The target was a DUF306 domain-containing protein from Sphingomonadales, possibly a single domain of it, and the binder was a minibinder of 70 residues. Every structure and every binding outcome described here was computed by a model that scored predicted interfaces; nothing was measured, so whether any of these designs really binds is unknown.

Target sequence: MAQTAPTHELVGSDWRITSIDGEAPAAPDKARLSFESGRLSANLGCNAMSGPWRIEKTRLIAGPLMQTKMFCTGPVGEQEMAASALLVAGPAVERNGNRLTLRSSGHSAELERIEETGNGN

Starting design: DARLVLPVPDRDGRPVTVELPDADRWDVIAAYLRRVRDPRGGRDIYQLLILARRKDDPSVYELFVVTWAA

Predicted complex (target, then binder):
């Protein structure tokens, strides 16, 4: 059975968000999610958000998420709200190679792994 | 070090604390709690909006937002 990545397998990984709720990101070059030891960071093109995280079985348990609040109108702001709600909702995590999927009852996201700087060193 | 205890516990019923970025440079002057119900029966999402003022420049304000599920 395919297994979600445990916490240690995600630490140090960086992901480009390719879909939020079935729609392409409004700011695709800025839409990212990164996992560091004990802290994740996400940005949809406006405010960066960050907070503690861990994997429990197949779910991402994240939050509280902290961000500054610039006013962001239109699709970027809507996707920022959707992403923050998704991340704190304990979404199911599925990883297939360089693709990651997060799903909660209200939201979903699809992501692709970004190759690290210095890949091939 | 301006640690804040969130007014609603986490999903496990435990108290949660957060720290503002550069916490020692801010005074918290107001906070507002907001709840967003999931209409599909999922967990409620809470946001604490925190108005902070620079200690070394009281004309400078920042709004921070903390988001979590209970």

The starting design laid its last strand, residues 62 to 69, along the target strand that holds Leu65 to Lys69. Backbone hydrogen bonds joined binder Leu63, Val65 and Thr67 to target Lys69, Gln67 and Leu65. Around this seam, binder Leu6, Val16, Val18 and Trp68 covered target Pro64, while Val18, Leu20, Phe64 and Val66 met target Met66. Binder Ile45, Thr67 and Ala69 rested against target Val88, on a helix. At the edges, the side chain of binder Arg11 hydrogen-bonded to the backbone of target Val88 and Ala89, although it also sat near target Arg59, a like charge. Each design below was compared with the reference, meaning the best design so far.

The first design carried two changes on the last strand, L63F and T67V. Leu63 paired with target Lys69 through its backbone and touched it with its side chain; Thr67 paired with target Leu65 and rested against Val88. The consequence for complex formation was predicted to be no clear difference, and the reference stayed. Phe63 kept the backbone bond but turned its ring to target Phe71, while Val67 touched Ser84 as well as Val88. Valine is close to threonine in size, which may be why it was accommodated.

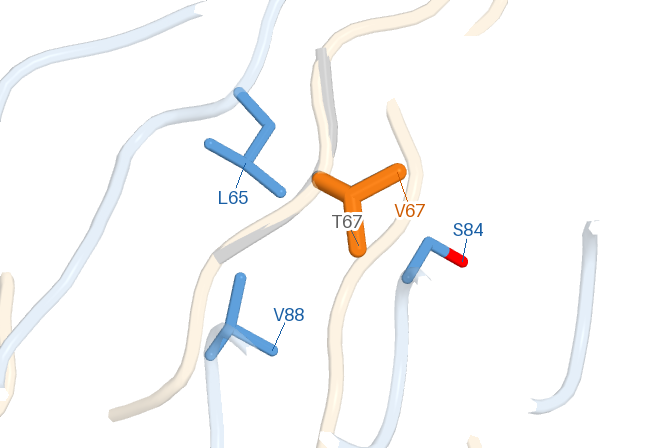
Close-up of T67V beside target Leu65, Ser84 and Val88, with the old side chain in gray, the new one in orange and the target's residues in blue. In every panel, a dashed line is a polar contact in that particular model; the text counts only contacts that most of the models share.

The next design combined V8A, in a loop with no steady target contact, with E62Q, at the start of the last strand, where Glu62 lay against target Thr68. The pair was predicted to make the binder stickier toward the target, by a plain margin, and this design became the reference. Gln62 still lay against Thr68, and Arg11 was no longer close to target Arg59. Easing that repulsion may have helped, but the contacts do not show which change was responsible.

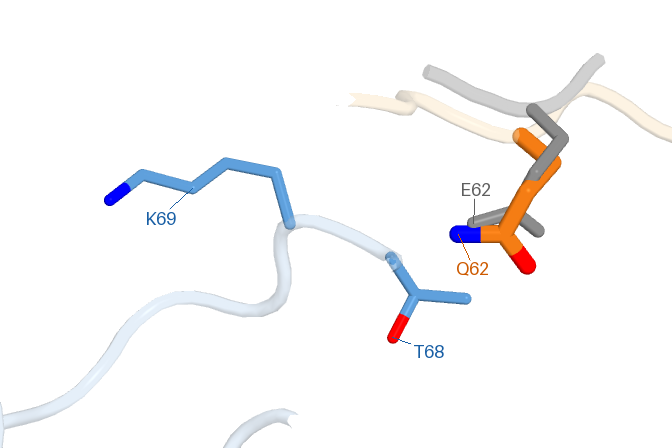
Close-up of E62Q beside target Thr68 and Lys69.

Q47E and W68V came next. Gln47, on the fourth strand, only grazed target Met81, whereas Trp68, near the end of the last strand, covered target Pro64. With both in place, the target was predicted to be engaged far worse than by the reference, which was kept. Glu47 grazed Met81 as before, but Val68 lost Pro64 and made only slight contact with Val88. Valine was probably too small to replace the broad indole ring over the proline.

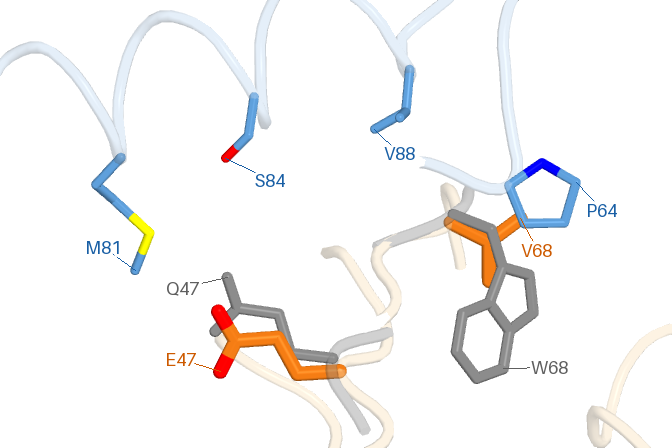
Close-up of W68V and Q47E beside target Pro64, Met81, Ser84 and Val88.

Another design joined L6G to L63V. Leu6, in the N-terminal loop, rested on target Pro64, and Leu63 held target Lys69 through its backbone. In the modelled complex this variant bound less favorably than the reference, which stayed. Gly6 touched nothing steadily, having no side chain to offer the proline. Val63 kept its backbone bond and also touched Lys69, and Arg11 moved against target Ile61. The lost cover at Pro64 may account for some of the deficit.

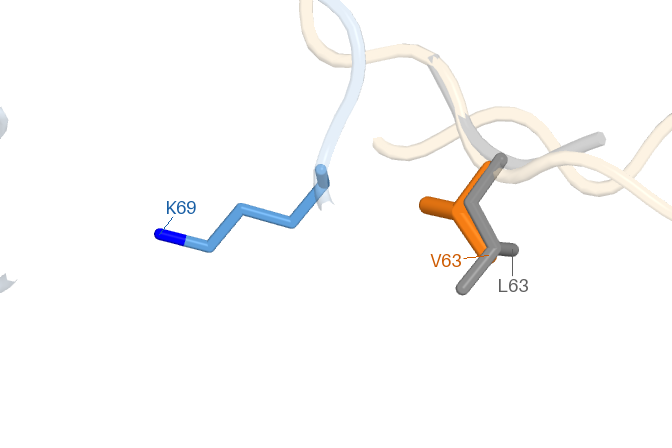
Close-up of L63V beside target Lys69.

E19F and Q62A were then introduced together. Glu19, on the second strand, grazed target Met66; Gln62 lay against target Thr68. The predicted affinity was compromised, and the reference did not change. Phe19 did no more than graze Met66, while Ala62 lost Thr68 altogether, though Val65 gained a contact with Gln67. Alanine is short and has no polar group, so it probably could not do what glutamine did beside the threonine.

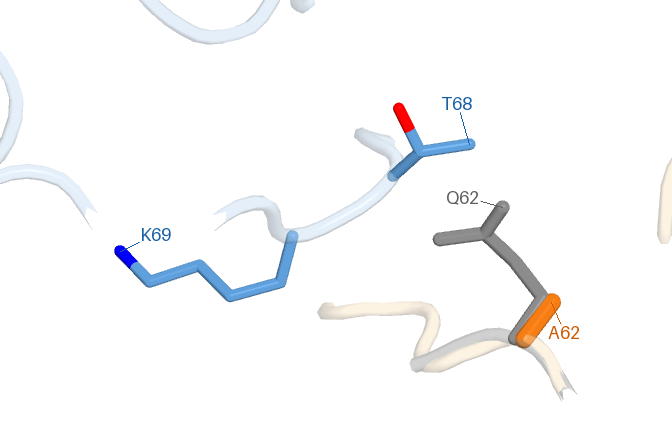
Close-up of Q62A beside target Thr68 and Lys69.

V16A and V65I followed. Val16, in a loop, rested on target Pro64; Val65, in the middle of the last strand, paired with target Gln67 through its backbone and touched Lys69. For this variant, binding was expected to be weaker than the reference's, so the reference remained. Ala16 merely brushed Pro64, Ile65 kept both of its contacts, and Arg11 reached Ile61. The smaller alanine probably left the proline less well covered, though isoleucine's share is unknown.

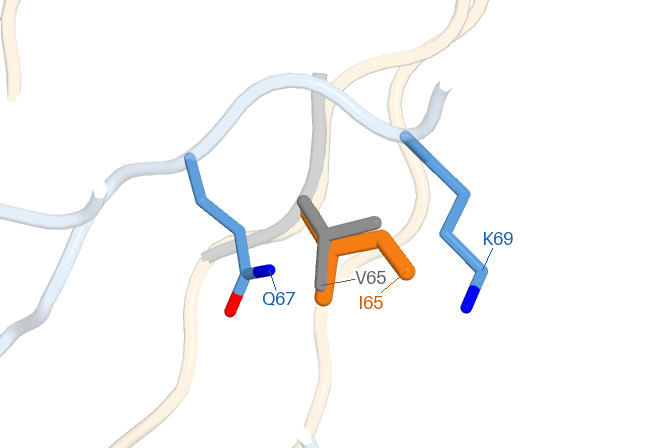
Close-up of V65I beside target Gln67 and Lys69.

L6Y and W68M both altered residues that covered target Pro64. Their predicted consequence for complex formation was no clear difference, and the reference was retained. Tyr6 lost the proline, and Val18 lost Met66, yet Met68 still lay on Pro64. Methionine is long and apolar, so it may have kept enough of the proline covered to balance what was lost nearby.

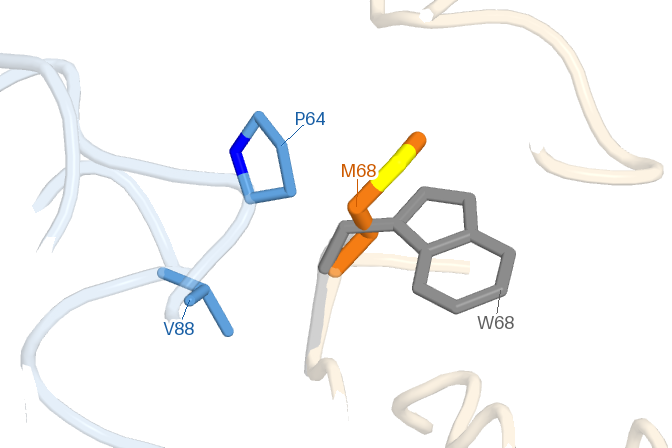
Close-up of W68M beside target Pro64 and Val88.

I45G was paired with Q62H. Ile45, on the fourth strand, rested against target Ala85, on a helix, and Gln62 lay on target Thr68. The model rendered this binder far less sticky toward the target, and the reference stood. His62 still touched Thr68, but Gly45 touched nothing. Removing an apolar side chain from the helix contact was probably costly, although histidine's part cannot be separated out.

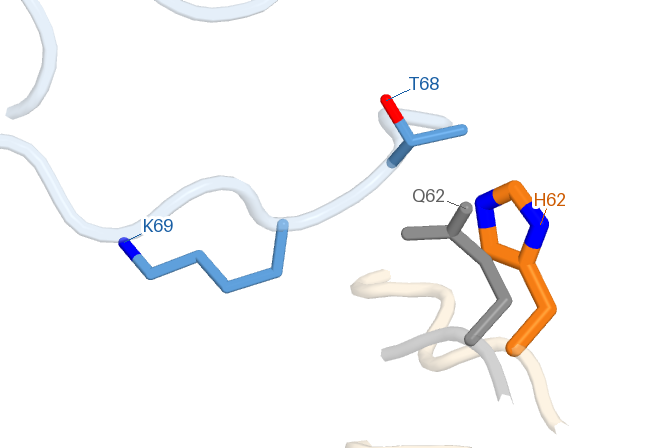
Close-up of Q62H beside target Thr68 and Lys69.

V18Y and A69V were tried together. Val18, on the second strand, touched both Pro64 and Met66 of the target; Ala69, near the C-terminus, rested against target Val88. With them in place, the target was predicted to be engaged far worse than by the reference, which was not replaced. Tyr18 held on to Met66 but lost Pro64, and Val69 still met Val88. Tyrosine may have been too bulky for a spot where the compact valine touched both residues.

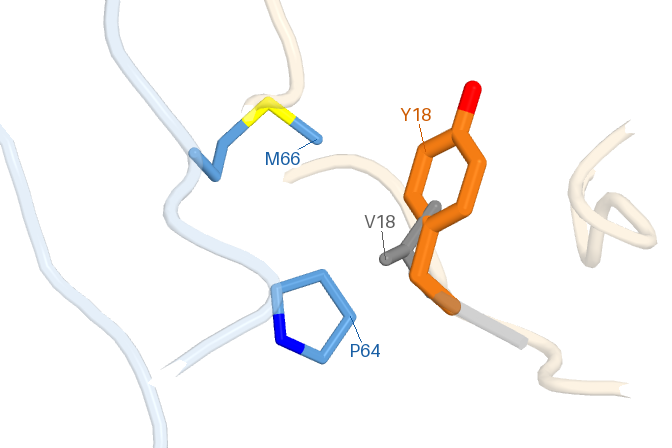
Close-up of V18Y beside target Pro64 and Met66.

R11T and V16L both fell in loops. The side chain of Arg11 hydrogen-bonded to the backbone of target Val88, and Val16 rested on target Pro64. In the modelled complex, the variant bound less favorably than the reference, which was kept. Neither Thr11 nor Leu16 made a steady target contact. Threonine is much shorter than arginine, which probably explains the missing hydrogen bond.

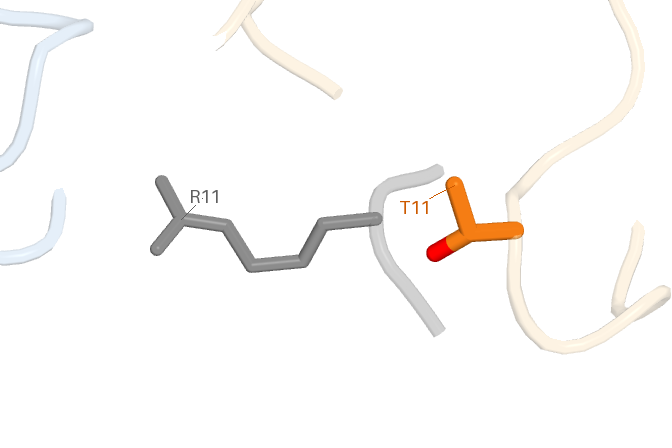
Close-up of R11T, with the old binder laid onto the new pose and no target residue close enough to be drawn.

Q47S and A69P came next. Gln47 grazed target Met81, and Ala69 rested against target Val88. Together they gave a predicted affinity that was compromised, and the reference stayed in place. Ser47, with its shorter side chain, no longer reached Met81, while Pro69 still met Val88. So small a lost contact hardly explains the result by itself.

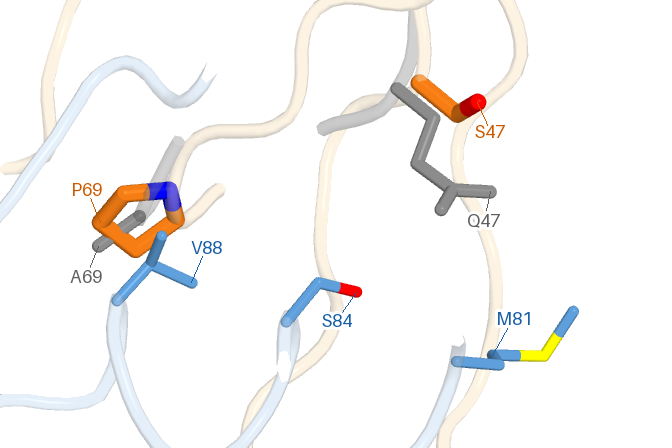
Close-up of A69P and Q47S beside target Met81, Ser84 and Val88.

L49E and F64L were combined in the following design. Leu49, on the fourth strand, had no steady target contact; Phe64, on the last strand, touched target Met66 and Thr68. Binding was expected to be plainly stronger than the reference's, and this design became the new reference. Glu49 formed a salt bridge with target Lys69. Leu64 kept Thr68 but gave up Met66, and Gln62 lost its own contact with Thr68. The attraction between opposite charges probably outweighed those losses, though the two changes were never tested apart.

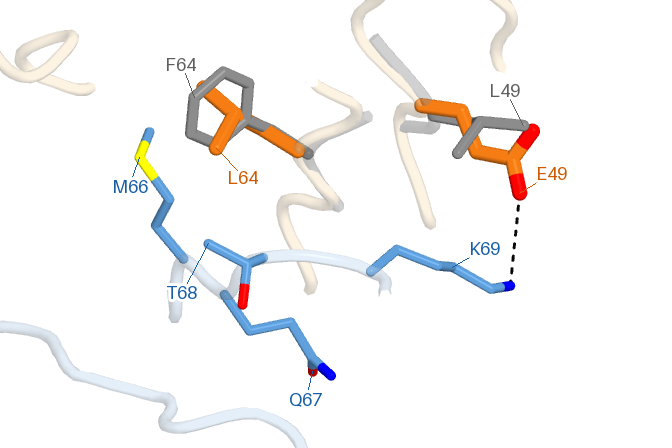
Close-up of F64L and L49E beside target Met66, Gln67, Thr68 and Lys69.

L6D was joined to R34S. Leu6 covered target Pro64, and Arg34, on the third strand, had no steady target contact. The predicted consequence for complex formation was a large loss, leaving the reference as it was. Neither Asp6 nor Ser34 touched the target. Val18 lost Pro64 and Met66, and Arg11 lost its hydrogen bond to the backbone of Ala89, while new contacts with Ile61 and Val88 did not compensate. A charged aspartate is a poor partner for an apolar proline surface, which may be why the loop let go.

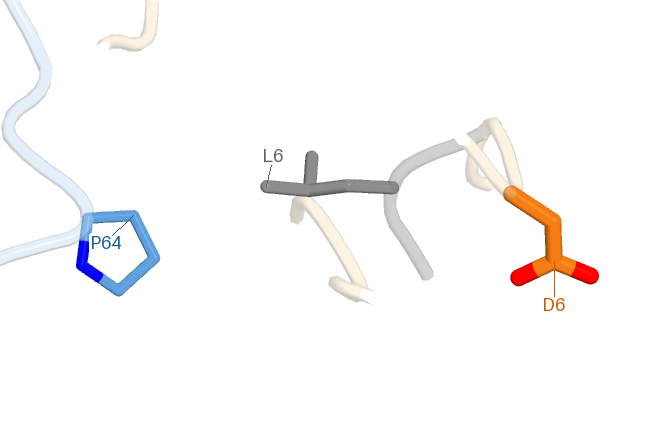
Close-up of L6D beside target Pro64.

L6Y appeared again, now with E49I. Leu6 rested on target Pro64, and Glu49 held target Lys69 in the salt bridge. The pair was predicted to leave the binder far less sticky toward the target, so the reference was unchanged. Tyr6 and Ile49 made no steady contacts. Val16 and Val18 also lost Pro64, and Arg11 gave up the backbone of Ala89 for Ile61. Since L6Y had been tolerated earlier alongside W68M, the lost salt bridge is a likely contributor, but the rest of the binder also differed.

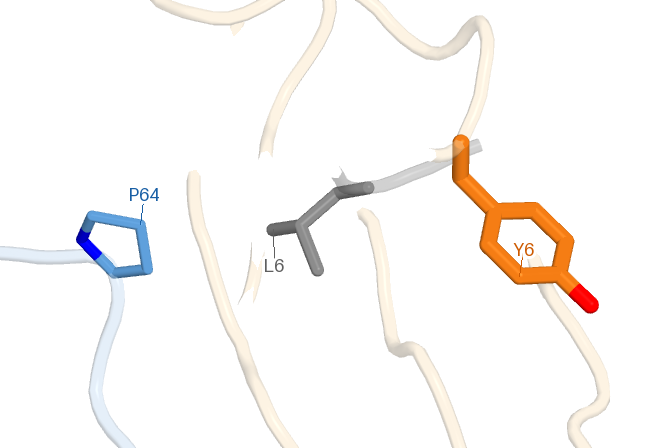
Close-up of L6Y beside target Pro64.

L6N and V16L replaced two loop residues that both rested on target Pro64. With these changes, the target was predicted to be engaged far worse than by the reference, which stayed. Leu16 kept the proline, but Asn6 had no steady contact, and Val18 lost both Pro64 and Met66. Asparagine's polar side chain probably suited the apolar proline poorly.

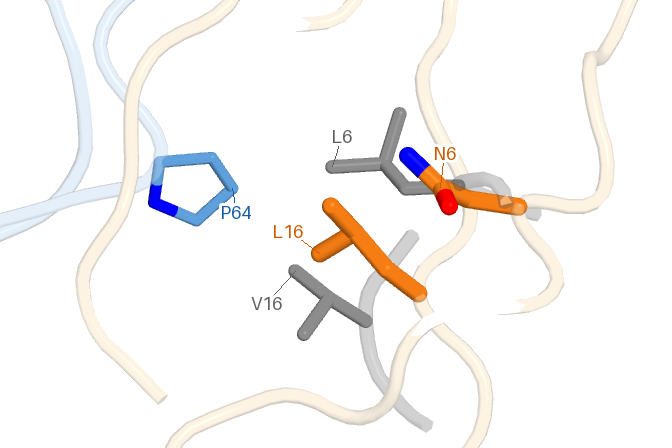
Close-up of V16L and L6N beside target Pro64.

V16K and R40H also fell in loops. Val16 covered target Pro64; Arg40 formed a salt bridge with target Asp21, hydrogen-bonded to the backbone of Gly106 and lay against His107. In the modelled complex, this variant bound far less favorably than the reference, which was kept. Lys16 only brushed Pro64, and His40 only brushed Ser105 and Gly106. Val18 lost Pro64, Arg11 lost the backbone of Ala89, and Asp38 exchanged its hydrogen bond with His107 for one with Ser105. Losing arginine's full charge and long reach near Asp21 was probably a large part of the cost.

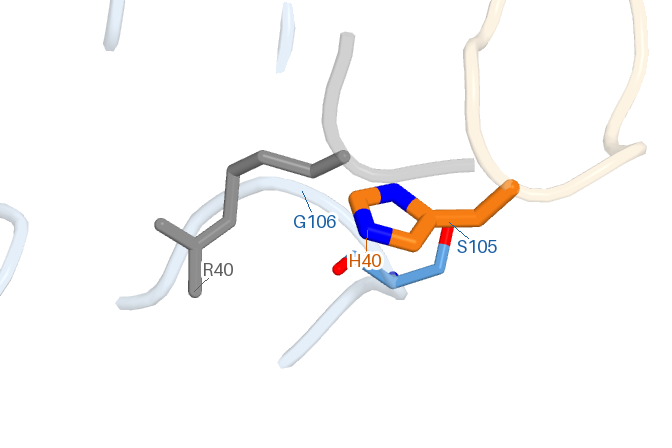
Close-up of R40H beside target Ser105 and Gly106, with the old binder laid onto the new pose.

E19K and R34Q changed two residues with little at stake: Glu19 grazed target Met66, and Arg34 had no steady target contact. The predicted affinity was conserved, with no clear difference, and the reference stayed. Lys19 grazed Met66 just as glutamate had, and Gln34 still touched nothing. With contacts this unchanged, an even result is unsurprising.

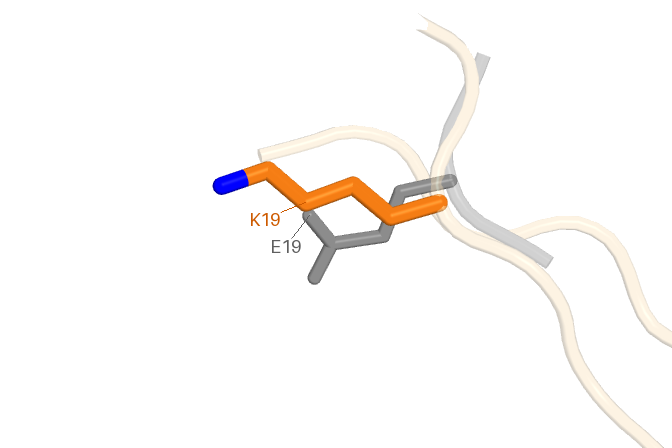
Close-up of E19K, with no target residue close enough to be drawn.

R11Y and A69V were paired next. The side chain of Arg11 hydrogen-bonded to the backbone of target Ala89, and Ala69 rested against target Val88. Binding was expected to be weaker than the reference's, and the reference held. Tyr11 made no steady contact, while Val69 still met Val88. Tyrosine lacks arginine's charge and flexible length, which may be why it did not restore the hydrogen bond.

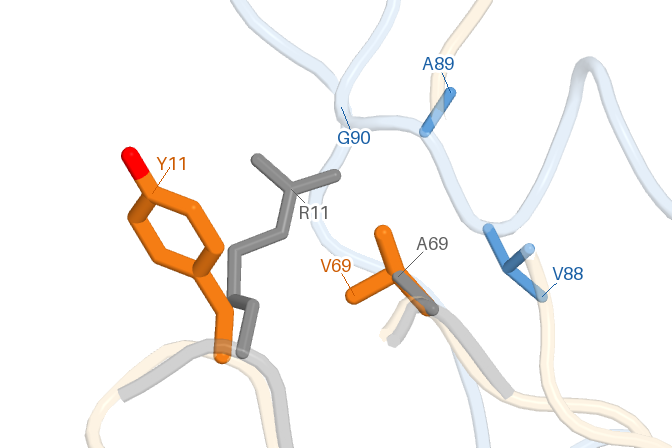
Close-up of R11Y and A69V beside target Val88, Ala89 and Gly90.

E19D and V65L were introduced together. Glu19 grazed target Met66; Val65 paired with target Gln67 through its backbone and touched Lys69. The predicted consequence for complex formation was a plain gain, and this design became the reference. Asp19 still only grazed Met66. Leu65 kept the backbone bond and Lys69 and added a side-chain contact with Gln67. Leucine's shape may have allowed that extra contact; size alone is not the answer, since isoleucine had kept only the contacts valine already made.

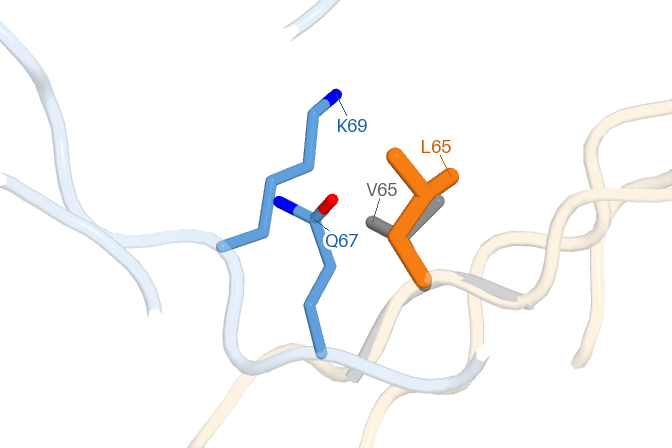
Close-up of V65L beside target Gln67 and Lys69.

That last reference was the best design overall, and it was predicted to bind far better than the start. It carried V8A, E19D, L49E, E62Q, F64L and V65L.

Final design: DARLVLPAPDRDGRPVTVDLPDADRWDVIAAYLRRVRDPRGGRDIYQLEILARRKDDPSVYQLLLVTWAA

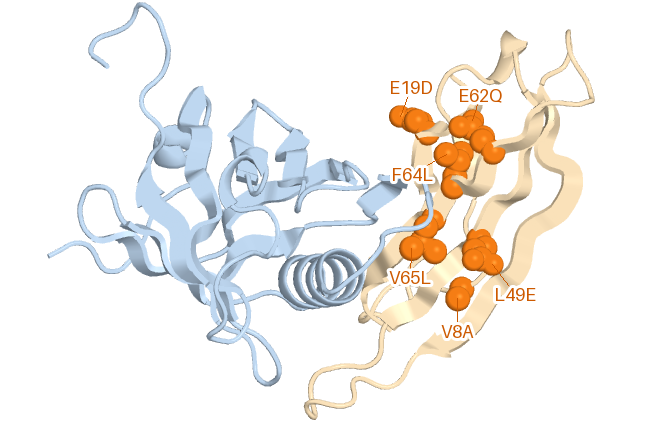
The whole final complex, with the target in pale blue, the binder in pale orange and the side chains that differ from the start shown as orange spheres.

Taken together, the predictions favor a binder that pairs its last strand with target residues 65 to 69 and closes apolar side chains over Pro64 and Met66. At position 68, they favor a large apolar residue: tryptophan, or methionine, which held even, but not valine. Val16 and Val18 are best left alone, as every design that replaced either one fell behind, always with a second change present. At position 6, leucine is the safest choice; glycine, aspartate and asparagine all came with losses, and tyrosine gave mixed results.

Beside target Lys69, the predictions favor a negative charge at position 49, and leucine at 65 over valine or isoleucine, though each gain came with a partner change. Position 62 seems to want glutamine; alanine and histidine were both in weaker designs. Arginine is favored at 11, for the backbone of the target's helix end, and at 40, for Asp21 and Gly106. Ile45 offers the apolar contact that the helix around Ala85 appears to need, and Ala69 is better kept small, since valine and proline there brought no gain. Positions 19 and 34, with little or no contact, look more forgiving, though not every change there came in a successful design. What to avoid, then, is polar or charged residues facing Pro64, shortened side chains where cover is needed, and the loss of either arginine or the salt bridge to Lys69.